# Side-chain chemistry at the interface of a minibinder and an HMA domain

The binding site on this HMA domain-containing protein from Micrococcaceae poses a mixed chemical problem. Helical glutamates make one part of it acidic, while another presents cysteines, histidines and a threonine-bearing loop. A binder must complement the charge, find partners for polar groups and still pack closely against both regions.

Target sequence: MAVTLNVTGMTCHHCVSSVKEELGELDGVANISVELNTGGTSVVTFDAEATVTDEQIRGAIEEAGYETTELSRA

Starting 94-residue minibinder: SLIELKKRALRRKLRNILAILQEVDELLNDPEAPFKHLQEIINLFAMADTFFRRAQILIDQLPLDDDVRASIERIRAYKERHERNIRRFERIIQ

In silico complex, binder last:
Amino acid sequence: MAVTLNVTGMTCHHCVSSVKEELGELDGVANISVELNTGGTSVVTFDAEATVTDEQIRGAIEEAGYETTELSRA
Amino acid sequence: SLIELKKRALRRKLRNILAILQEVDELLNDPEAPFKHLQEIINLFAMADTFFRRAQILIDQLPLDDDVRASIERIRAYKERHERNIRRFERIIQ
């Protein structure tokens, strides 16, 4: 099941690495891709099992140091 | 266990901080024009501050054993290096 996040505040490769690391700690998350848009809204996409909650996802992004403005599931 | 998951996350934050400190050192030593690096350095300082805050949150949730005490000392050392880099940066942009 595909998930798309809009994330603000990502400015460099450390941002991308941190986001991938924190999402990767969630069981049931795979195929993480980041489209970095410095100065705007970056897009994070990944596959998540149904047991992965929105709060777990938002928590991982917060742990990476950023804030999710939009979360949608396909 | 939950304690080990949090300790692993704390080690990740410490690695993140060190990588930032090393990159700032390299940028501050670069003879290139300052404005090309200035915004990048400002962004790195802000990110280090964020990671310091995340590390402290994890420490507050952990029992104070030898591993956690070692992490606290490393954070103290990283904060000193961070502050030295800020002072060096301020001198450059003066």

Initially, the binder's first helix offers Arg8, Arg12 and Lys13 to target Glu22 and Glu25, and Ile20 and Glu23 to target His14. Its second helix runs from target Thr11 and the cysteines to Glu62 and Glu63. All structures and binding effects here are computational predictions and may be mistaken. Each step mutates the best design so far, the incumbent, and is compared with it.

## Step 1. M47E

M47E, in the second helix, is predicted to stabilize the complex and is carried forward. The methionine packs against target Cys12 and Cys15. Glutamate preserves that packing, extends it to target Tyr66, and hydrogen-bonds to Tyr66 and to the side chain and backbone of target Thr11. The benefit probably comes from satisfying polar groups that methionine can only cover.

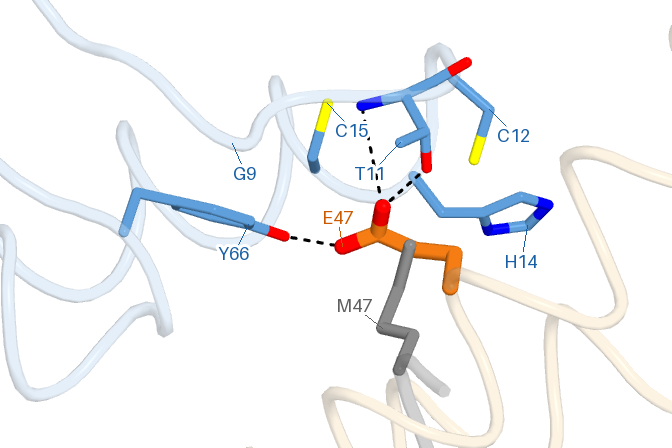
M47E near target Thr11, Cys12, Cys15 and Tyr66, with the old side chain gray, the new one orange and target residues blue. Here and below, any dashes link polar atoms that lie close in one sampled model; the description keeps to bonds found in a majority of the models.

## Step 2. K13L and E47T

With K13L and E47T, predicted affinity decreases sharply, and the incumbent stays. No reliable binding pose emerges. Leucine cannot reproduce the salt bridge from binder Lys13 to target Glu22 or its hydrogen bond to Ser18, and threonine is shorter than the glutamate that reaches target Thr11 and Tyr66. Either mutation could be responsible.

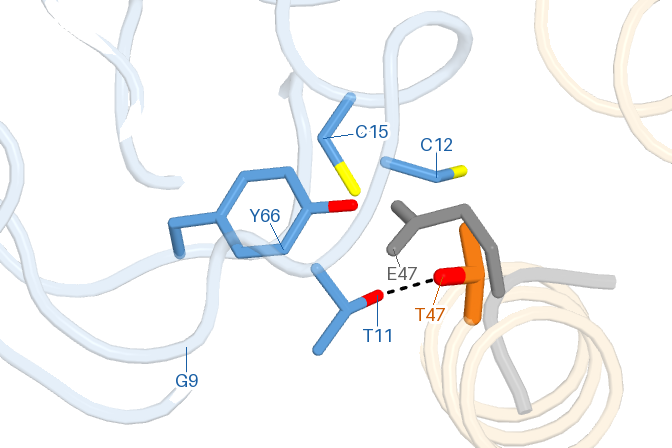
E47T beside target Thr11, Cys12, Cys15 and Tyr66.

## Step 3. N16Y and E47G

The variant carrying N16Y and E47G greatly outperforms the incumbent in silico and replaces it. In the first helix, Tyr16 retains asparagine's hydrogen bond to target Glu21, packs against Ser17 and Ser18, and bonds to the Ser17 backbone.

Gly47 gives up the glutamate's side-chain contacts, but its backbone hydrogen-bonds to target Thr11, which binder Asn43 and Ala46 now also engage. Removing the side chain may let the helix settle closer to this loop, although the two mutations' contributions cannot be separated.

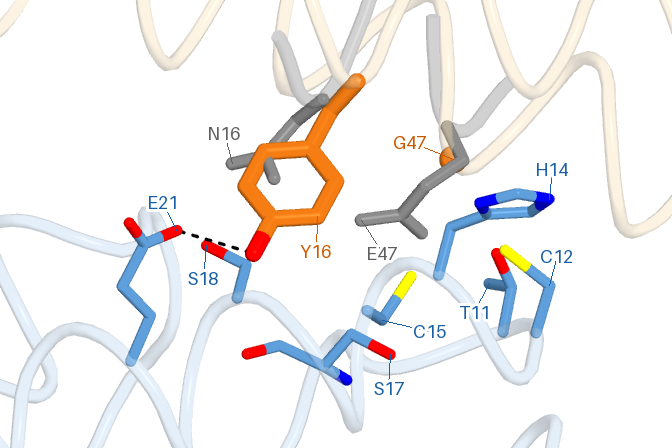
E47G and N16Y with target Thr11, Cys12, Cys15, Ser17, Ser18 and Glu21.

## Step 4. E40Y

E40Y is predicted to destabilize the complex severely and is discarded. Binder Glu40, in the second helix, has no persistent target contact, yet the tyrosine variant cannot be placed with confidence. The contacts do not explain this result.

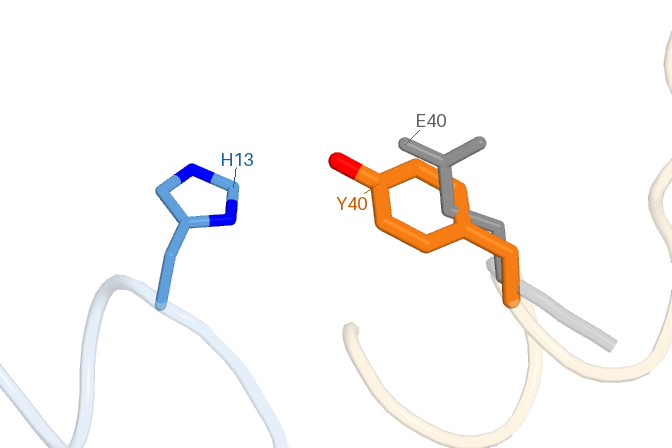
E40Y near target His13.

## Step 5. E26D and R54K

Predicted affinity increases with E26D and R54K, and both are retained. Binder position 26 makes no lasting target contact with either acid. In the second helix, Lys54 keeps arginine's hydrogen bond to the target Glu62 backbone and its packing on Gly65, but packs against Glu63 in place of a salt bridge. The slimmer lysine may fit this helix end better, though neither mutation is tested alone.

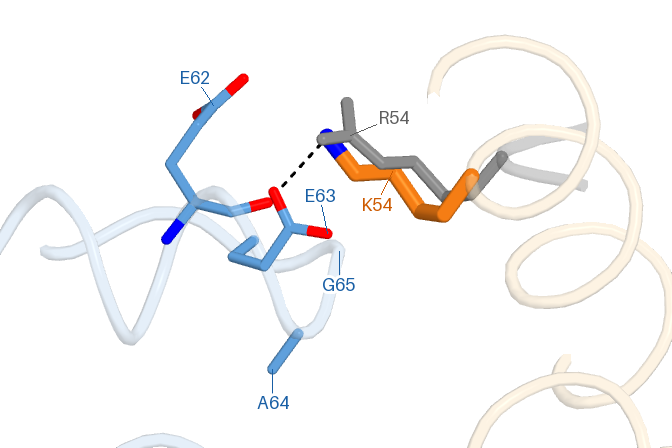
R54K against target Glu62, Glu63, Ala64 and Gly65.

## Step 6. Y16N and K54R

Y16N and K54R restore two starting residues, and the variant underperforms badly in silico, leaving the incumbent in place. Arg54 regains its salt bridge with target Glu63, but Asn16 holds none of tyrosine's contacts, and binder Arg12 loses its salt bridges to target Glu22 and Glu25. The first helix's weakened attachment may outweigh the local gain.

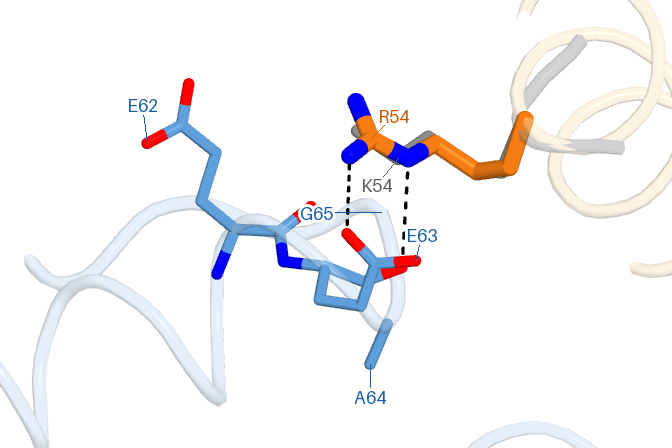
K54R beside target Glu62, Glu63 and Gly65.

## Step 7. N43T and T50L

Combining N43T with T50L causes a large decrease in predicted affinity, so neither is kept. In the incumbent, binder Asn43 packs on target Thr11 and bonds to it through the backbone, while binder Thr50 rests on target Gly65 and Tyr66. The variant has no dependable pose. Branching at 43 or extra bulk at 50 could disturb the second helix's close approach.

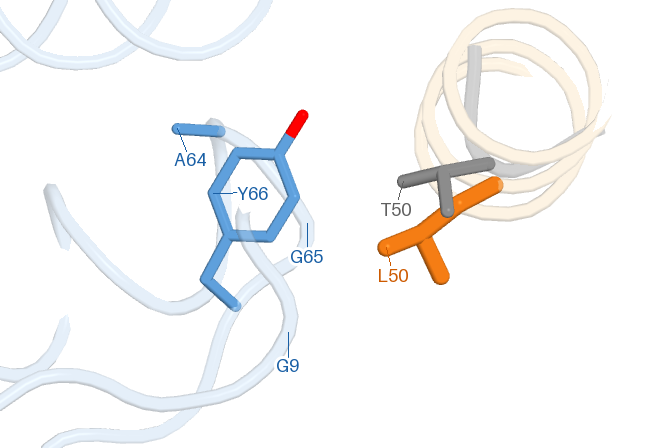
T50L near target Gly65 and Tyr66, with the variant overlaid on the earlier design's pose.

## Step 8. Y16L and L44G

Y16L together with L44G is predicted to destabilize the complex strongly, and the pair is rejected. The models settle on no convincing arrangement. Leucine lacks the hydroxyl with which binder Tyr16 can bond to target Ser17 and Glu21. Glycine removes the side chain that binder Leu44 lays against target Cys12 and may also loosen the helix.

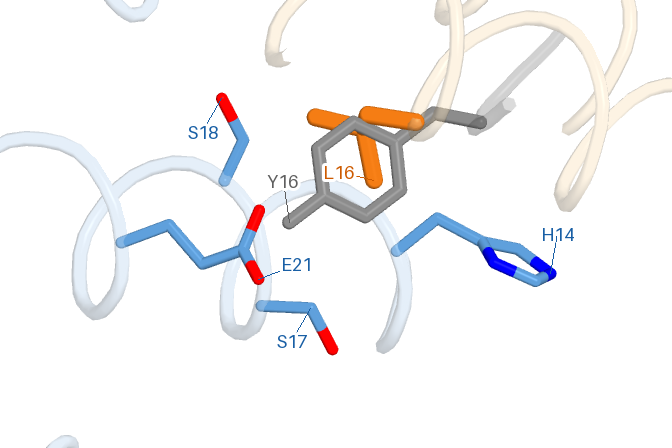
Y16L near target Ser17, Ser18 and Glu21, superposed on the earlier design's pose.

## Step 9. A46T and F51K

The A46T and F51K variant underperforms by a wide margin in silico and is set aside. Its position on the target is uncertain. Binder Ala46 packs against target Thr11, where a branched residue may be crowded. Binder Phe51 covers target His14 and Ser18, and a flexible, charged lysine is probably a poor substitute for its flat ring.

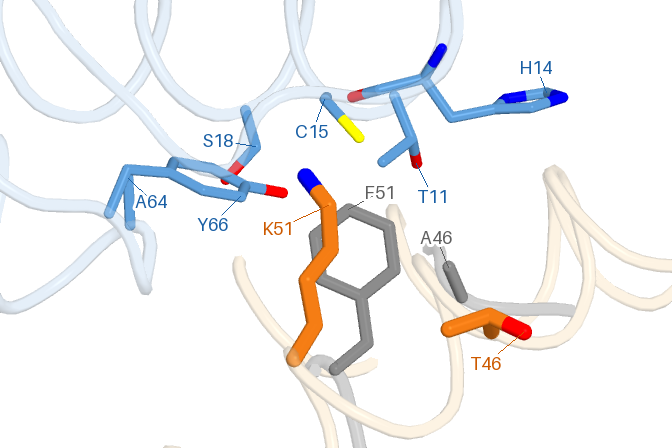
F51K and A46T near target Thr11, His14 and Ser18, shown in the earlier design's pose.

## Step 10. L44Y and K54W

Predicted affinity decreases steeply with L44Y and K54W, and the incumbent stands. Tyr44 extends leucine's contact with target Cys12 to His13 and His14. Trp54, however, only grazes target Glu62 and Glu63, losing lysine's positive charge and its hydrogen bond to the Glu62 backbone. That loss is a plausible cause, but the added bulk at 44 could also be unfavorable.

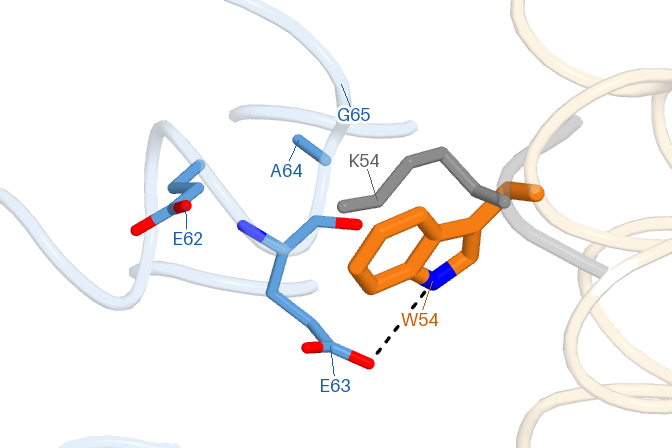
K54W beside target Glu62, Glu63 and Gly65.

## Step 11. L5K and E23V

L5K and E23V, both in the first helix, are predicted to destabilize the complex greatly and are dropped. No credible pose is found. Binder Leu5 has no regular target contact, whereas binder Glu23 hydrogen-bonds to target His13 and His14, which valine's side chain cannot do. This points toward position 23 without excluding an effect of Lys5 on the fold.

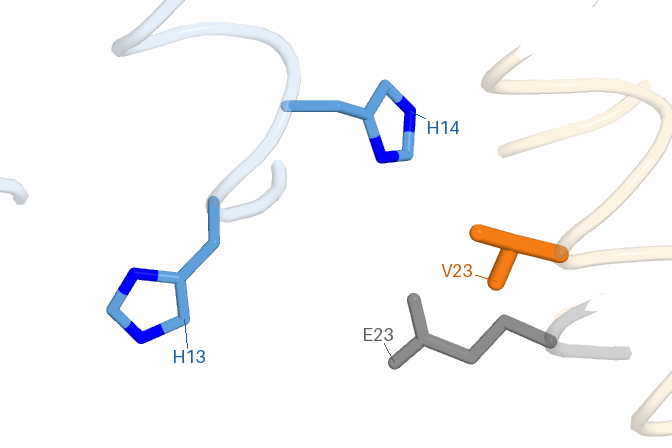
E23V near target His13 and His14.

## Step 12. A19L and E23Q

A19L with E23Q leaves predicted affinity essentially unchanged, so the incumbent is kept. Leu19 packs against target His14, which alanine only brushes. Gln23 keeps the hydrogen bond to His14 but loses the one to His13. A neutral polar residue thus seems tolerable at 23, at least alongside the added packing.

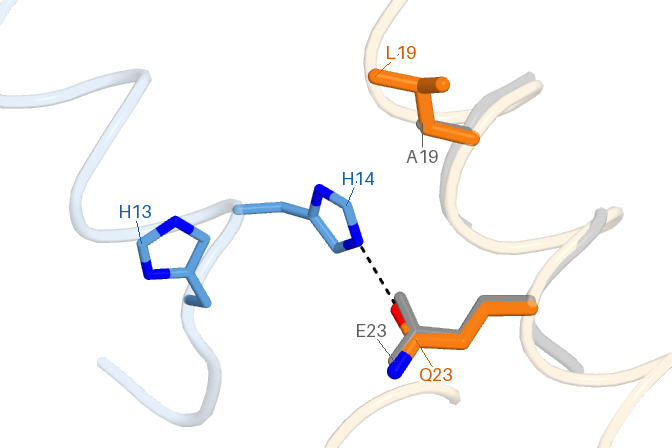
E23Q and A19L around target His13 and His14.

## Step 13. R12Q and I20L

With R12Q and I20L, the design strongly underperforms in silico and is not retained. It yields no trustworthy pose. Binder Arg12 forms salt bridges with target Glu21, Glu22 and Glu25, a cluster whose charge glutamine cannot offset. This is the more obvious chemical loss, although leucine may also fit target His14 less well than binder Ile20 does.

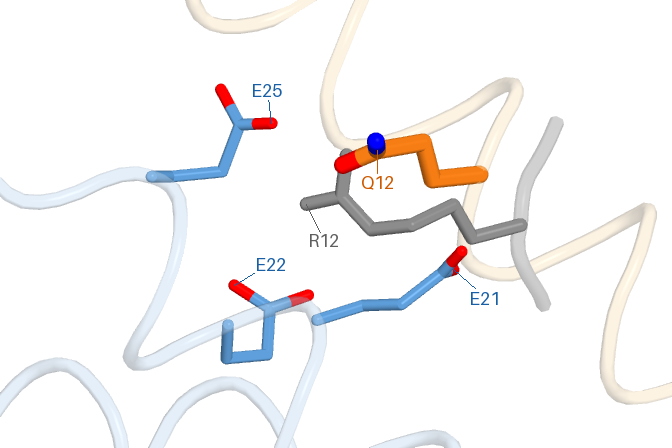
R12Q facing target Glu21, Glu22 and Glu25, with the variant placed in the earlier design's pose.

## Step 14. Y16E and R53K

Y16E and R53K bring a large decrease in predicted affinity and are discarded. Glu16 replaces tyrosine's contacts with a negative charge close to target Glu21, and binder Arg15 loses its salt bridge to that residue. Lys53 forfeits only a marginal contact with target Gly65, so repulsion at 16 is the likelier explanation.

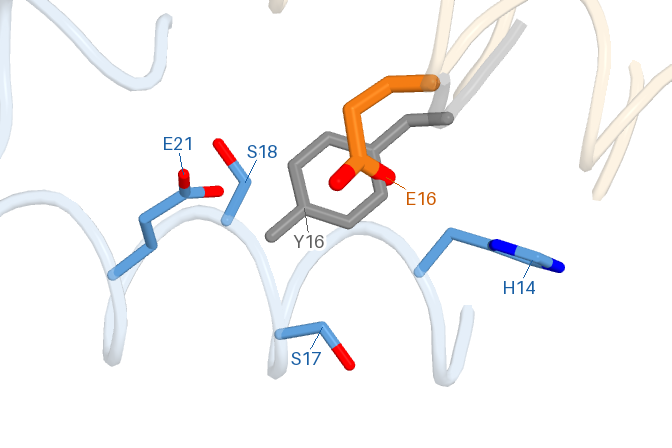
Y16E near target Ser17, Ser18 and Glu21.

## Step 15. Y16N and I86R

Y16N paired with I86R is predicted to stabilize the complex, and this variant becomes the incumbent. Asn16 gives up contact with target Ser17 and Ser18 but hydrogen-bonds to Glu21, while binder Lys13 gains packing on target Ala64. Position 86, in the third helix, has no sustained target contact before or after, so the contacts do not readily explain the gain. The contrast with step 6 suggests that the loss there depends on Arg54 or on the combination, and that tyrosine is dispensable.

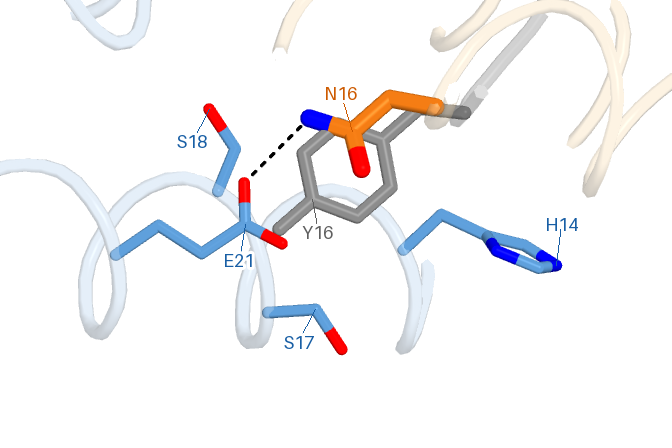
Y16N beside target Ser17, Ser18 and Glu21.

## Step 16. R15N and L58A

The R15N and L58A variant performs about as well as the incumbent in silico and is not adopted. In this background, neither arginine nor asparagine at binder position 15 consistently contacts the target. Ala58 loses leucine's packing on target Glu63, which therefore appears to be a peripheral contact.

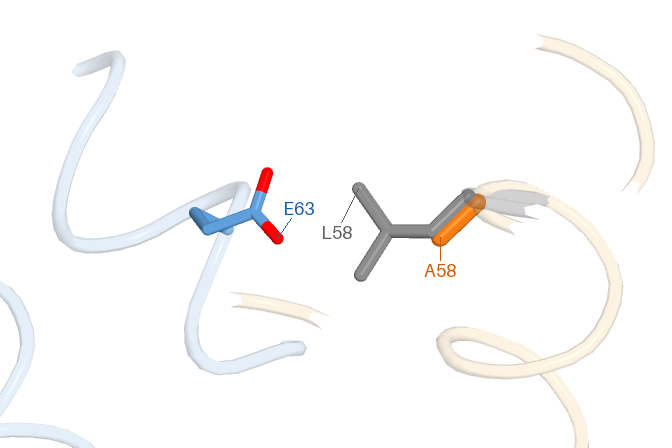
L58A near target Glu63.

## Step 17. A9F and N16Y

A9F and N16Y have little net effect on predicted affinity, and the incumbent remains. Phe9 packs against target Glu22 and Glu63, where alanine only skims Glu63. Tyr16 recovers its contacts with target Ser17 and Ser18, while binder Lys13 loses its packing on target Ala64. Extra aromatic contact with this polar surface brings no evident advantage.

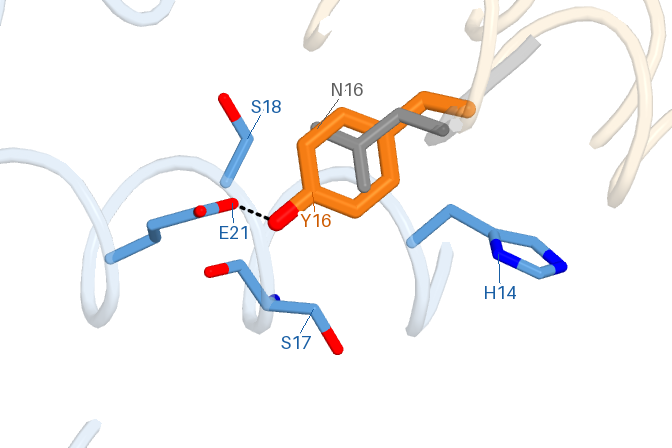
N16Y with target Ser17, Ser18 and Glu21.

## What the target asks of a binder

The best design is that of step 15, which differs from the start by E26D, M47G, R54K and I86R. It greatly outperforms the starting design in silico, and its interface is predicted with confidence.

Final sequence: SLIELKKRALRRKLRNILAILQEVDDLLNDPEAPFKHLQEIINLFAGADTFFRKAQILIDQLPLDDDVRASIERIRAYKERHERNRRRFERIIQ

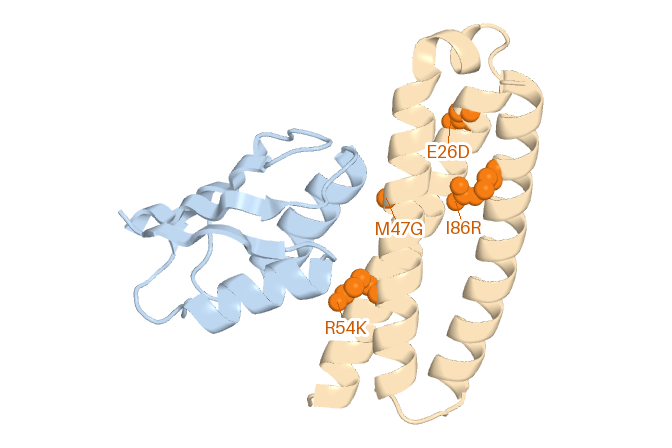
The final complex, with the target pale blue, the binder pale orange and side chains that differ from the start as orange spheres.

Because most mutations come in pairs, preferences at single positions remain inferences. Along the acidic face, the predictions favor positive side chains: binder Arg12 against target Glu22 and Glu25, Lys13 between target Glu22 and Glu63, and Lys54 at target Glu62. Binder position 16 suits a neutral hydrogen-bond donor to target Glu21, either asparagine or tyrosine.

Around the target's histidines, they favor a hydrogen-bonding glutamate or glutamine at binder position 23, with nonpolar packing from Ile20 and Phe51 on His14 and from Leu44 on Cys12. At the target's loops they favor a close approach, with binder Asn43, Ala46 and Gly47 against Thr11 and binder Thr50 against Gly65 and Tyr66. Glutamate at 47 is also preferred to the original methionine.

The predictions argue against an acid at binder position 16, loss of charge at 12, 13 or 54, a nonpolar residue at 23, and added bulk at 46 or 50. They also disfavor tyrosine at 40, even though the glutamate it replaces makes no steady contact with the target.